Side-chain substitutions in a minibinder against a DUF1905 protein

A lone tryptophan, set in a loop, was the most distinctive residue of the binding site on the target, a DUF1905 domain-containing protein from Actinomycetes. The sequence used may represent one domain of that protein. All structures and effects on binding described here were computed, and none was tested by experiment.

Target sequence: MEEKKFTAKLETTADDGAWTYITWPESAEFFGTRKSVKVAGTIDGQEFKTSFLPMGGGVHMLPVKAAILSAIDKKAGDTVEVHLKERL

Starting minibinder, 90 residues: DNLLKEFGVDVPVHFSDDGVIMRKKRINARKFRKEVEKYSEREIRRLLDFMVEMFEKGKVKEKYFKIFRNEVPTAFYNLEEKEEERERRQ

Backbone model:
């Protein structure tokens, strides 16, 4: 997989299980699939390993773990730089 | 459904006009999330892939897709947070 950098806005879920994610509208085109994709990379320099989860319509969401949010001191509404390094 | 087995998920999920049936029982969205949380990360991803595929093929009504689709990413998130917490304590 070629490496990719893009910016995204942190979003939150609306229900009682609130957690933080980003979306990537170009994701299905980049990955060549509408299915989930396991990846490794960084968010504002913090390493992560998780999966892009399909939302339907060719868009994926990427969960952003609480430890990452604490390390970069950001929350929903803030912008982050995503650096995708590896498809797992 | 045999499509679930093809994608490595051995749990029948059926969408109907009046709910979702999992393991031959009608299930609401909150209970669905709790049952999904019992599966592995890979199984949860494959279930979500199947649900999205069925919706995009027009085989699932949008209202049921939206309700139950939102529970699966939450189950995935909860599983990953639990695993990361356990790894930090090692």
């Amino acid at each position: 997989m070629e490496e990719k950098k893009f910016t995204a806005k942190l979003e939150t879920t609306a229900d009682d299980g609130a957690w933080t994610y980003i979306t990537w509208p170009e994701s299905a085109e980049f990955f060549g699939t509408r299915k989930s994709v396991k990846v490794a990379g960084t968010i504002d320099g913090q390493e992560f390993k998780t999966s892009f989860l399909p939302m339907g319509g060719g868009v994926h969401m990427l969960p952003v773990k609480a430890a990452i949010l604490s390390a970069i001191d950001k929350k929903a509404g803030d912008t982050v730089e995503v650096h995708l390094k590896e498809r797992l | 459904d045999n499509l679930l087995k093809e994608f490595g998920v051995d749990v029948p999920v059926h969408f109907s006009d009046d709910g979702v049936i999992m393991r031959k029982k009608r299930i609401n969205a909150r209970k669905f999330r709790k049952e999904v949380e019992k599966y592995s990360e890979r199984e949860i991803r494959r279930l979500l892939d199947f649900m999205v595929e069925m919706f995009e093929k027009g085989k699932v009504k949008e209202k049921y897709f939206k309700i139950f689709r939102n529970e699966v990413p939450t189950a995935f998130y909860n599983l990953e947070e639990k695993e990361e917490e356990r790894e930090r304590r090692q």

That tryptophan, target Trp19, belonged to a nonpolar surface that also included target Leu53, Pro54, Met55, Met61 and Pro63. The target offered hydroxyl groups at Ser36, Thr50 and Ser51, positive charges at Arg34 and Lys65, and negative charges at Asp15 and Asp16. The binder met this surface mainly with its second and third helices.

Each design was made from, and compared with, the best one so far, called the reference. The starting minibinder was the first reference. All substitutions were in the binder, and residues belong to the binder unless marked as the target's.

Design 1. With p.Glu56Phe + p.Glu71Trp, the binder ranked far lower than the reference. Glu56, on the second helix, had formed a salt bridge with target Arg34 and a hydrogen bond to the backbone of target Gly57. Glu71, on the third, had sat near the like charge of target Asp15. The new design could not be placed reliably, so its contacts were unknown. Phenylalanine can make neither of the bonds of Glu56, a plausible cost, although the bulky tryptophan may have contributed.

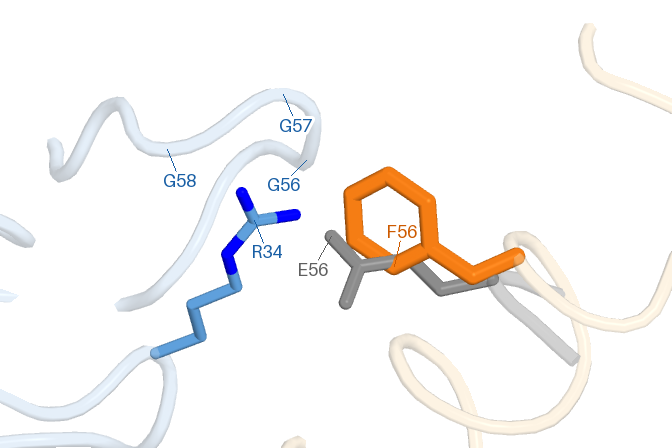
The site of p.Glu56Phe, with the old side chain in gray, the new one in orange, and target Arg34, Gly56, Gly57 and Gly58 in blue. Dashes in these pictures mark polar contacts in a single prediction; the description keeps to bonds found in a majority of the models.

Design 2. The pair p.Arg23Lys + p.Pro73Ala ranked higher and became the reference. Position 23, on the second strand, had no stable contact with either side chain. On the third helix, Pro73 had rested against target Trp19 and Met61, whereas alanine touched only the tryptophan. Elsewhere, Phe65 gained contact with target Met55, and Arg33 lost its salt bridge to target Asp16. Proline lacks the amide hydrogen used in helical bonding, so alanine may have steadied the helix, but neither substitution was tested alone.

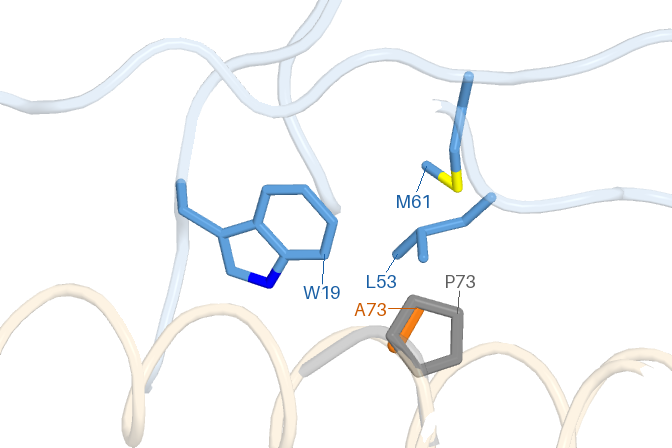
The substitution p.Pro73Ala beside target Trp19, Leu53 and Met61.

Design 3. Combining p.Asn70Lys + p.Glu71Gln left the ranking about the same, and the reference was kept. Asn70, on the third helix, had made no lasting contact, while lysine formed a salt bridge with target Asp15. Glutamine removed the negative charge near that same aspartate and found no partner. Both changes looked favorable electrostatically, but water can screen exposed charges, which may explain the lack of benefit.

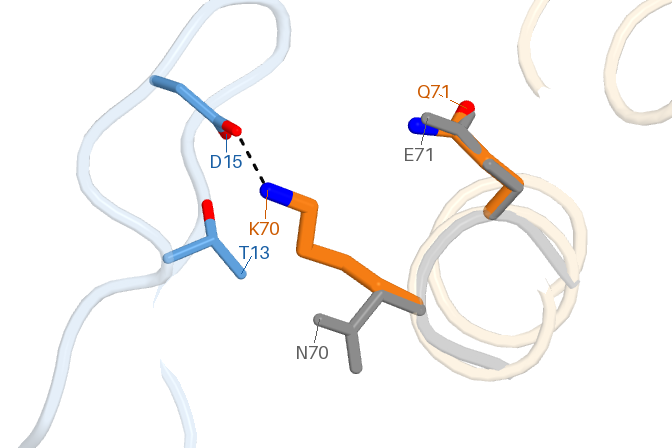
The substitutions p.Asn70Lys + p.Glu71Gln with target Thr13 and Asp15.

Design 4. The design carrying p.Glu35Leu + p.Asn70Lys ranked roughly level with the reference and was not adopted. Position 35, on the first helix, engaged the target neither before nor after. Lys70 again paired with target Asp15. This bridge had now appeared in two settings without a gain, which suggested that it added little to predicted binding.

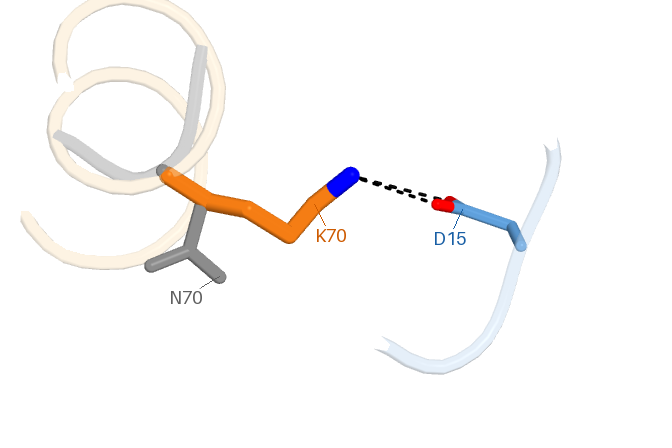
A close view of p.Asn70Lys and target Asp15.

Design 5. A far lower rank followed p.Arg45Asp + p.Glu81Lys, both charge reversals. On the second helix, aspartate still touched target Ser36 but lacked the hydrogen bond that Arg45 had made to it. On the third, Glu81 had lain against target Lys65 and hydrogen-bonded to the backbone of target Ala66, and lysine kept neither contact. A charged lysine cannot accept a hydrogen bond and would tend to repel target Lys65, though either reversal could have driven the decline.

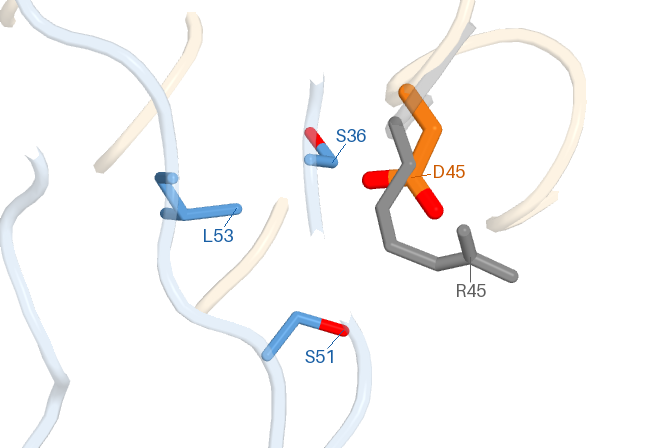
The substitution p.Arg45Asp near target Ser36, Ser51 and Leu53.

Design 6. The binder with p.Arg30His + p.Phe65Val ranked lower. Histidine gave up the salt bridge from Arg30, on the first helix, to target Asp16. Valine lost the contact between Phe65, on the third helix, and target Met55. Both replacements were probably too short to reach. Val52 now touched target Met55 and Glu80 paired with target Lys65, but these gains apparently did not compensate.

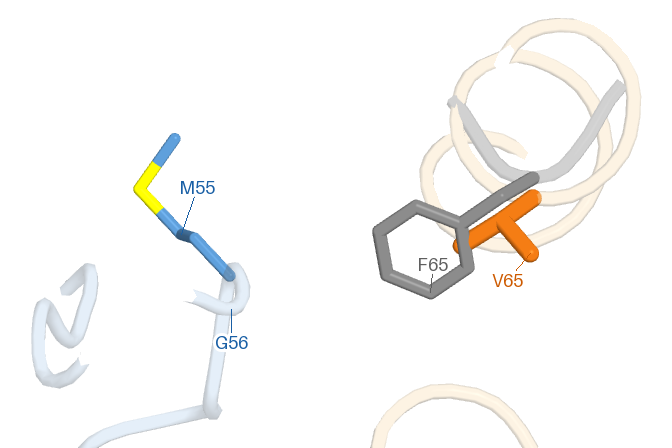
The substitution p.Phe65Val alongside target Met55 and Gly56.

Design 7. After p.Arg45His + p.Glu84Met, the rank was essentially unchanged and the reference stayed. Histidine remained against target Ser36 and also touched target Ser51, moving the hydrogen bond from the first serine to the second. On the third helix, methionine replaced the salt bridge between Glu84 and target Lys65 with simple packing, while Glu80 formed a bridge to that lysine. The exchanges may have balanced, with one acid covering for another.

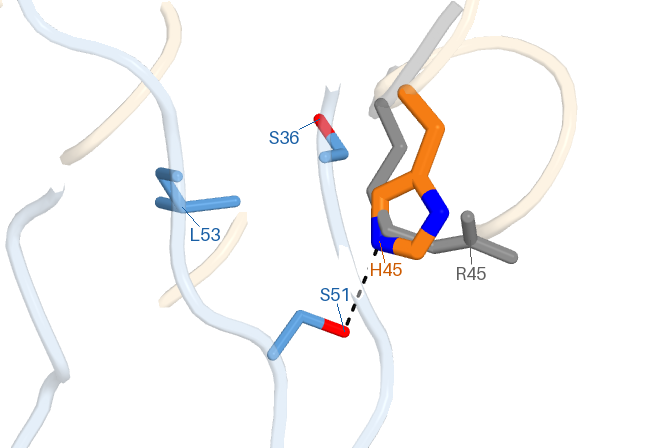
A view of p.Arg45His with target Ser36, Ser51 and Leu53.

Design 8. Introducing p.Gly8Phe + p.Tyr64Ile gave a design that ranked higher. It became the reference, adding these substitutions to those of design 2. Neither position 8, on the first strand, nor position 64, on the third helix, held a stable contact with the target before or after, so the contacts did not explain the gain. Better packing within the binder was one possibility.

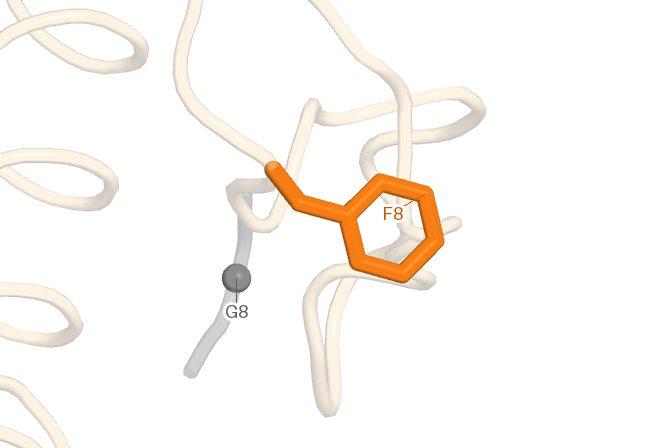
The site of p.Gly8Phe, with the old binder laid onto the new pose and no target residue near enough to be drawn.

Design 9. The combination p.Thr74Ile + p.Glu80Trp ranked far below the reference. Both positions lay on the third helix. Isoleucine stayed against target Trp19 but lost the hydrogen bond that threonine had made to it. Glu80 had touched target Thr50 and Lys65 and hydrogen-bonded to the former. Tryptophan bonded instead to the backbone of target Lys49 and spread over target Thr50, Pro63, Val64 and Lys65, while Tyr77 reached target Pro63. The broader packing seemed a poor exchange for the original polar contacts.

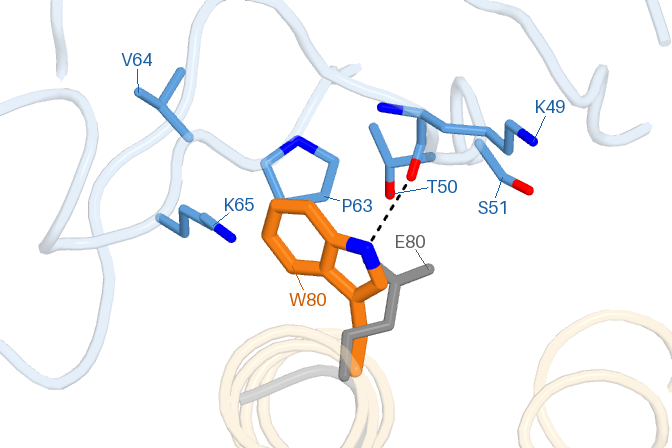
The substitution p.Glu80Trp among target Lys49, Thr50, Pro63, Val64 and Lys65.

Design 10. With p.Arg69Leu + p.Ala73Tyr, the rank was lower. Arg69, on the third helix, had lain along target Met55 and hydrogen-bonded to its backbone, and leucine did neither. Tyrosine kept the contact with target Trp19, added target Leu53 and Met61, and bonded to the backbone of target Pro54. Glu41 gained a hydrogen bond to target Ser51, but Phe76 left that serine and Phe65 left target Met55. The large ring may have displaced its neighbors, or the missing arginine may have loosened them.

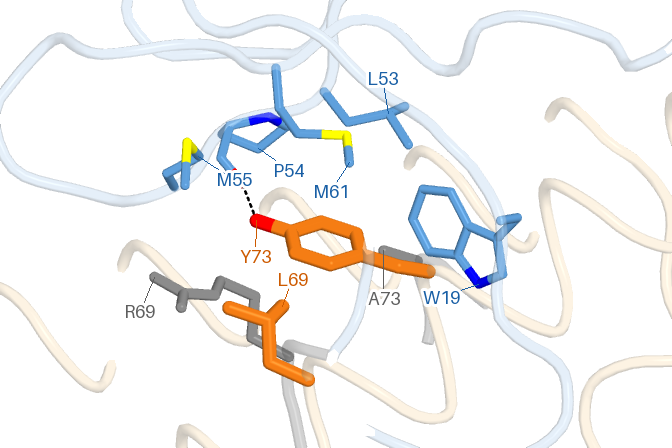
The substitutions p.Arg69Leu + p.Ala73Tyr with target Trp19, Leu53, Pro54, Met55 and Met61.

Design 11. The substitutions p.Glu56Tyr + p.Phe76Val sent the design far lower in rank. Tyrosine leaned on target Arg34 without the salt bridge or the hydrogen bond to target Gly57. Phe76, on the third helix, had spanned target Ser51, Leu53 and Pro63, whereas valine reached only the leucine. Asp49 also lost a hydrogen bond to target Ser36, although Tyr77 gained contact with target Pro63. Both the lost charge pair and the thinner nonpolar cover were plausible causes.

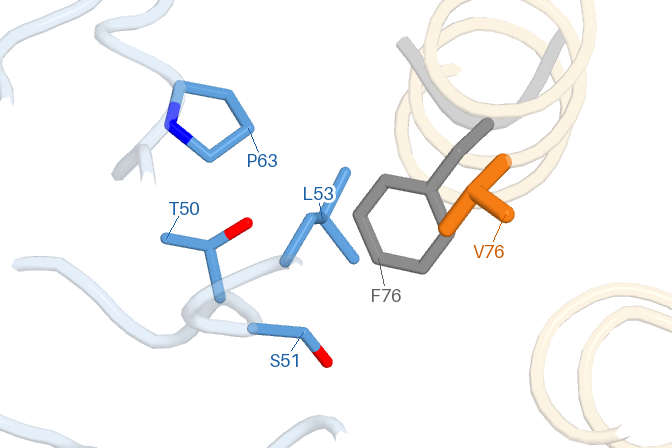
The substitution p.Phe76Val facing target Thr50, Ser51, Leu53 and Pro63.

Design 12. Pairing p.Arg45Gln + p.Glu80Ala produced a lower-ranking design. Glutamine preserved the contact with target Ser36 and added a hydrogen bond to target Ser51. Alanine lost the bond and packing with target Thr50 and only grazed target Lys65, against which Glu84 now settled. Histidine had made similar contacts at position 45 in design 7 without a net penalty, so the loss of Glu80 was the likelier cause.

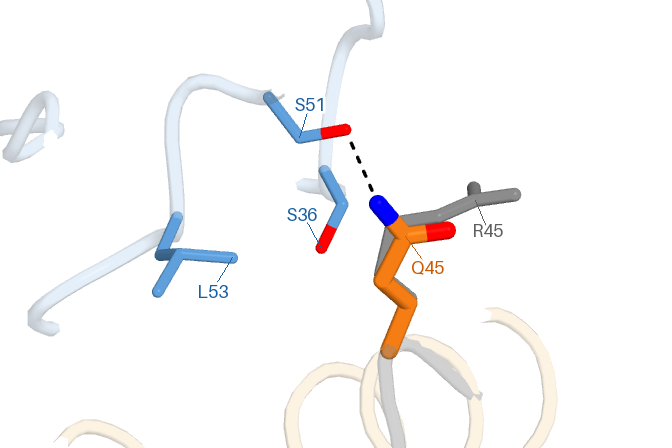
A close view of p.Arg45Gln with target Ser36, Ser51 and Leu53.

Design 13. The design with p.Glu71Arg + p.Glu84Asp ranked lower. Arginine removed the like charge near target Asp15 and formed a salt bridge with target Asp16. The shorter Asp84 kept the bridge to target Lys65 and also lay against it. Further bridges joined Arg33 to target Asp16 and Glu80 to target Lys65. These seemingly favorable contacts did not account for the result.

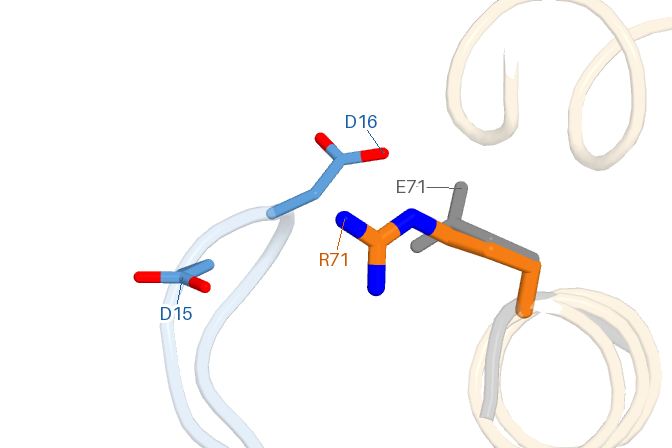
The substitution p.Glu71Arg near target Asp15 and Asp16.

Design 14. Carrying p.Val13Leu + p.Phe65Arg, the binder ranked much lower. Position 13, on the first strand, had no persistent target contact in either form. Arginine lost the contact of Phe65 with target Met55, while Glu80 again paired with target Lys65. Aromatic rings pack well against methionine, and this result, with design 6, suggested that phenylalanine suited the spot. An effect of Leu13 on the binder's fold could not be excluded.

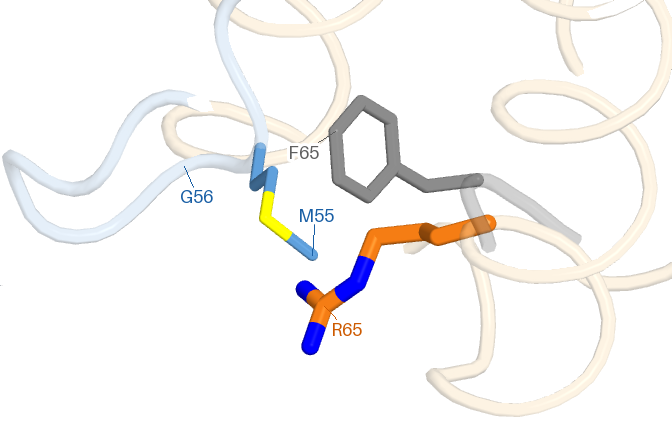
The substitution p.Phe65Arg beside target Met55 and Gly56.

Design 15. For p.Glu71Ala + p.Phe76Pro, the rank was far lower. Alanine removed the charge near target Asp15, as glutamine had without a net cost in design 3. Proline lost all the packing of Phe76 and may have distorted the helix, making it the stronger suspect. Hydrogen bonds from Glu56, Thr74 and Glu80 to target Gly57, Trp19 and Thr50, respectively, also vanished. New contacts with target Ser51, Gly56 and Met61 suggested that the interface had shifted.

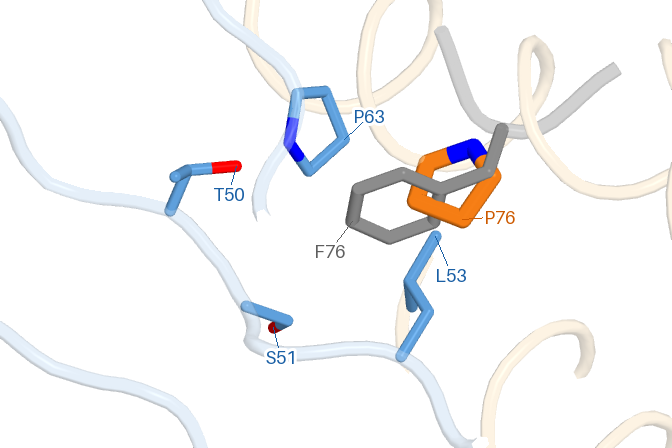
A view of p.Phe76Pro with target Thr50, Ser51, Leu53 and Pro63.

Design 16. The pair p.Asp49Val + p.Glu56Arg ranked far beneath the reference. Asp49, on the second helix, had touched target Lys35 and hydrogen-bonded to both the backbone and side chain of target Ser36. Glu56 had held target Arg34 and Gly57. As in design 1, which also replaced Glu56, no dependable arrangement of the complex emerged. Valine's side chain cannot form hydrogen bonds and arginine would face a like charge, so either could have undermined the hold on these loops.

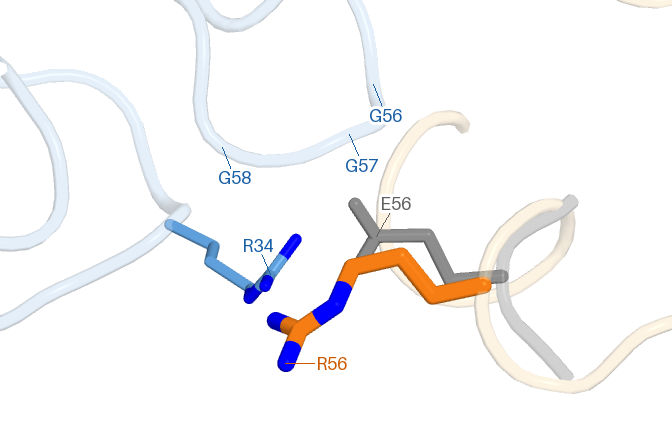
The substitution p.Glu56Arg, laid onto the earlier design's pose, with target Arg34, Gly56, Gly57 and Gly58.

Design 17. A much lower rank came with p.Ala73Leu + p.Glu81Asp. Leucine reached beyond target Trp19 to target Leu53 and Met61, while Phe76 lost contact with target Pro63. Aspartate, one methylene shorter than Glu81, lost the hydrogen bond to target Ala66 and scarcely brushed target Lys65. Arg45 and Glu84 gained some packing, and Glu71 no longer sat near target Asp15. Crowding at position 73, too little reach at position 81, or both could have outweighed those changes.

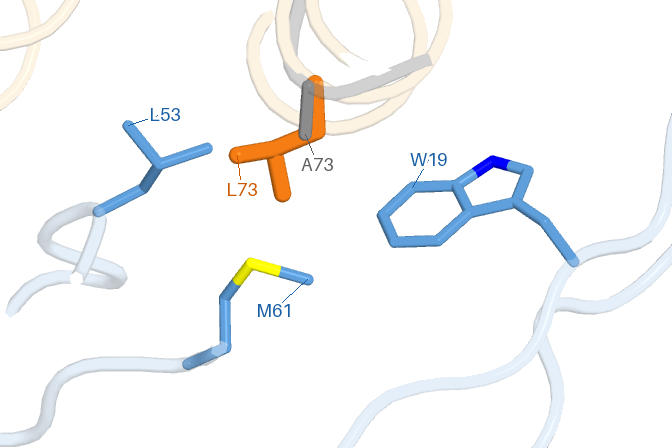
The substitution p.Ala73Leu against target Trp19, Leu53 and Met61.

Design 18. With p.Arg69Phe + p.Tyr77Leu, the design ranked far lower. Phenylalanine lost the arginine's hold on target Met55 and only skimmed target Pro54 and Met61. On the third helix, Leu77 kept the tyrosine's contact with target Trp19 and added target Pro63. However, Leu48, Phe65 and Thr74 lost their packing against target Pro54, Met55 and Trp19, respectively. The nonpolar surface appeared less well covered, despite new contacts with target Lys38 and Gly56.

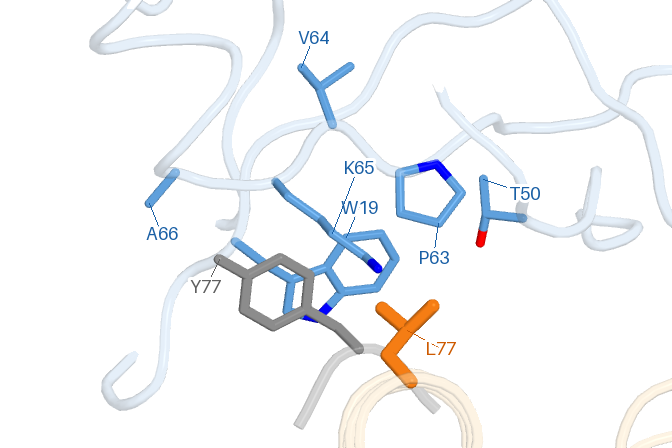
The substitution p.Tyr77Leu with target Trp19, Thr50, Pro63, Val64, Lys65 and Ala66.

Design 19. The binder bearing p.Arg69Lys + p.Tyr77Leu also ranked far lower. Lysine preserved the charge and the contact with target Met55, but not the backbone hydrogen bond. Leu77 again touched target Trp19 and Pro63, and Thr74 again lost its packing against the tryptophan. Phe76 left target Pro63, and Glu81 no longer lay against target Lys65, although Glu80 and Glu84 gained contacts there. Designs 18 and 19 both lacked the tyrosine ring and the arginine's hydrogen bond, so the two losses could not be separated.

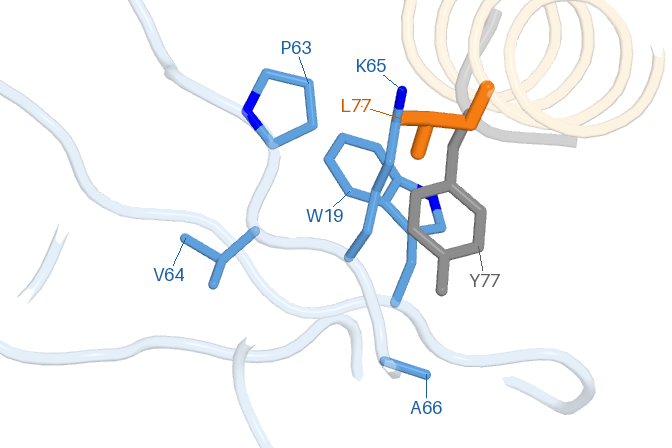
A close view of p.Tyr77Leu among target Trp19, Pro63, Val64, Lys65 and Ala66.

The best design overall was design 8, which carried p.Gly8Phe + p.Arg23Lys + p.Tyr64Ile + p.Pro73Ala. It ranked far higher than the starting minibinder, and its interface was predicted with confidence. Of its substituted residues, only Ala73 made a stable contact with the target.

Final sequence: DNLLKEFFVDVPVHFSDDGVIMKKKRINARKFRKEVEKYSEREIRRLLDFMVEMFEKGKVKEKIFKIFRNEVATAFYNLEEKEEERERRQ

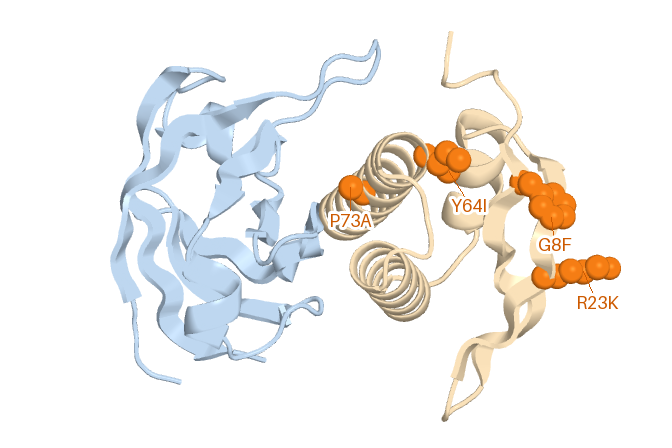
The whole final complex, with the target in pale blue, the binder in pale orange and the side chains that differ from the start as orange spheres.

Because substitutions came in pairs, the preferences at single positions remained inferences. On the third helix, the predictions favored a small alanine at position 73, with Thr74 and aromatic Tyr77 joining it against target Trp19. They favored the ring of Phe76 across target Ser51, Leu53 and Pro63, and Phe65 and hydrogen-bonding Arg69 at target Met55. Leu48 and Val52, which were never varied, supplied nonpolar packing from the second helix.

Around that center, the predictions favored acidic side chains of suitable length: Asp49 at target Ser36, Glu56 at target Arg34 and Gly57, and Glu80 and Glu81 at target Thr50, Lys65 and Ala66. Positions 45 and 84 tolerated histidine and methionine together, and extra salt bridges to target Asp15 or Asp16 brought no evident gain. The changes to avoid, as modeled, were bulk at position 73, proline within the third helix, loss of Arg69 or the contacting aromatic rings, and removal, shortening or reversal of the acids at positions 49, 56, 80 and 81.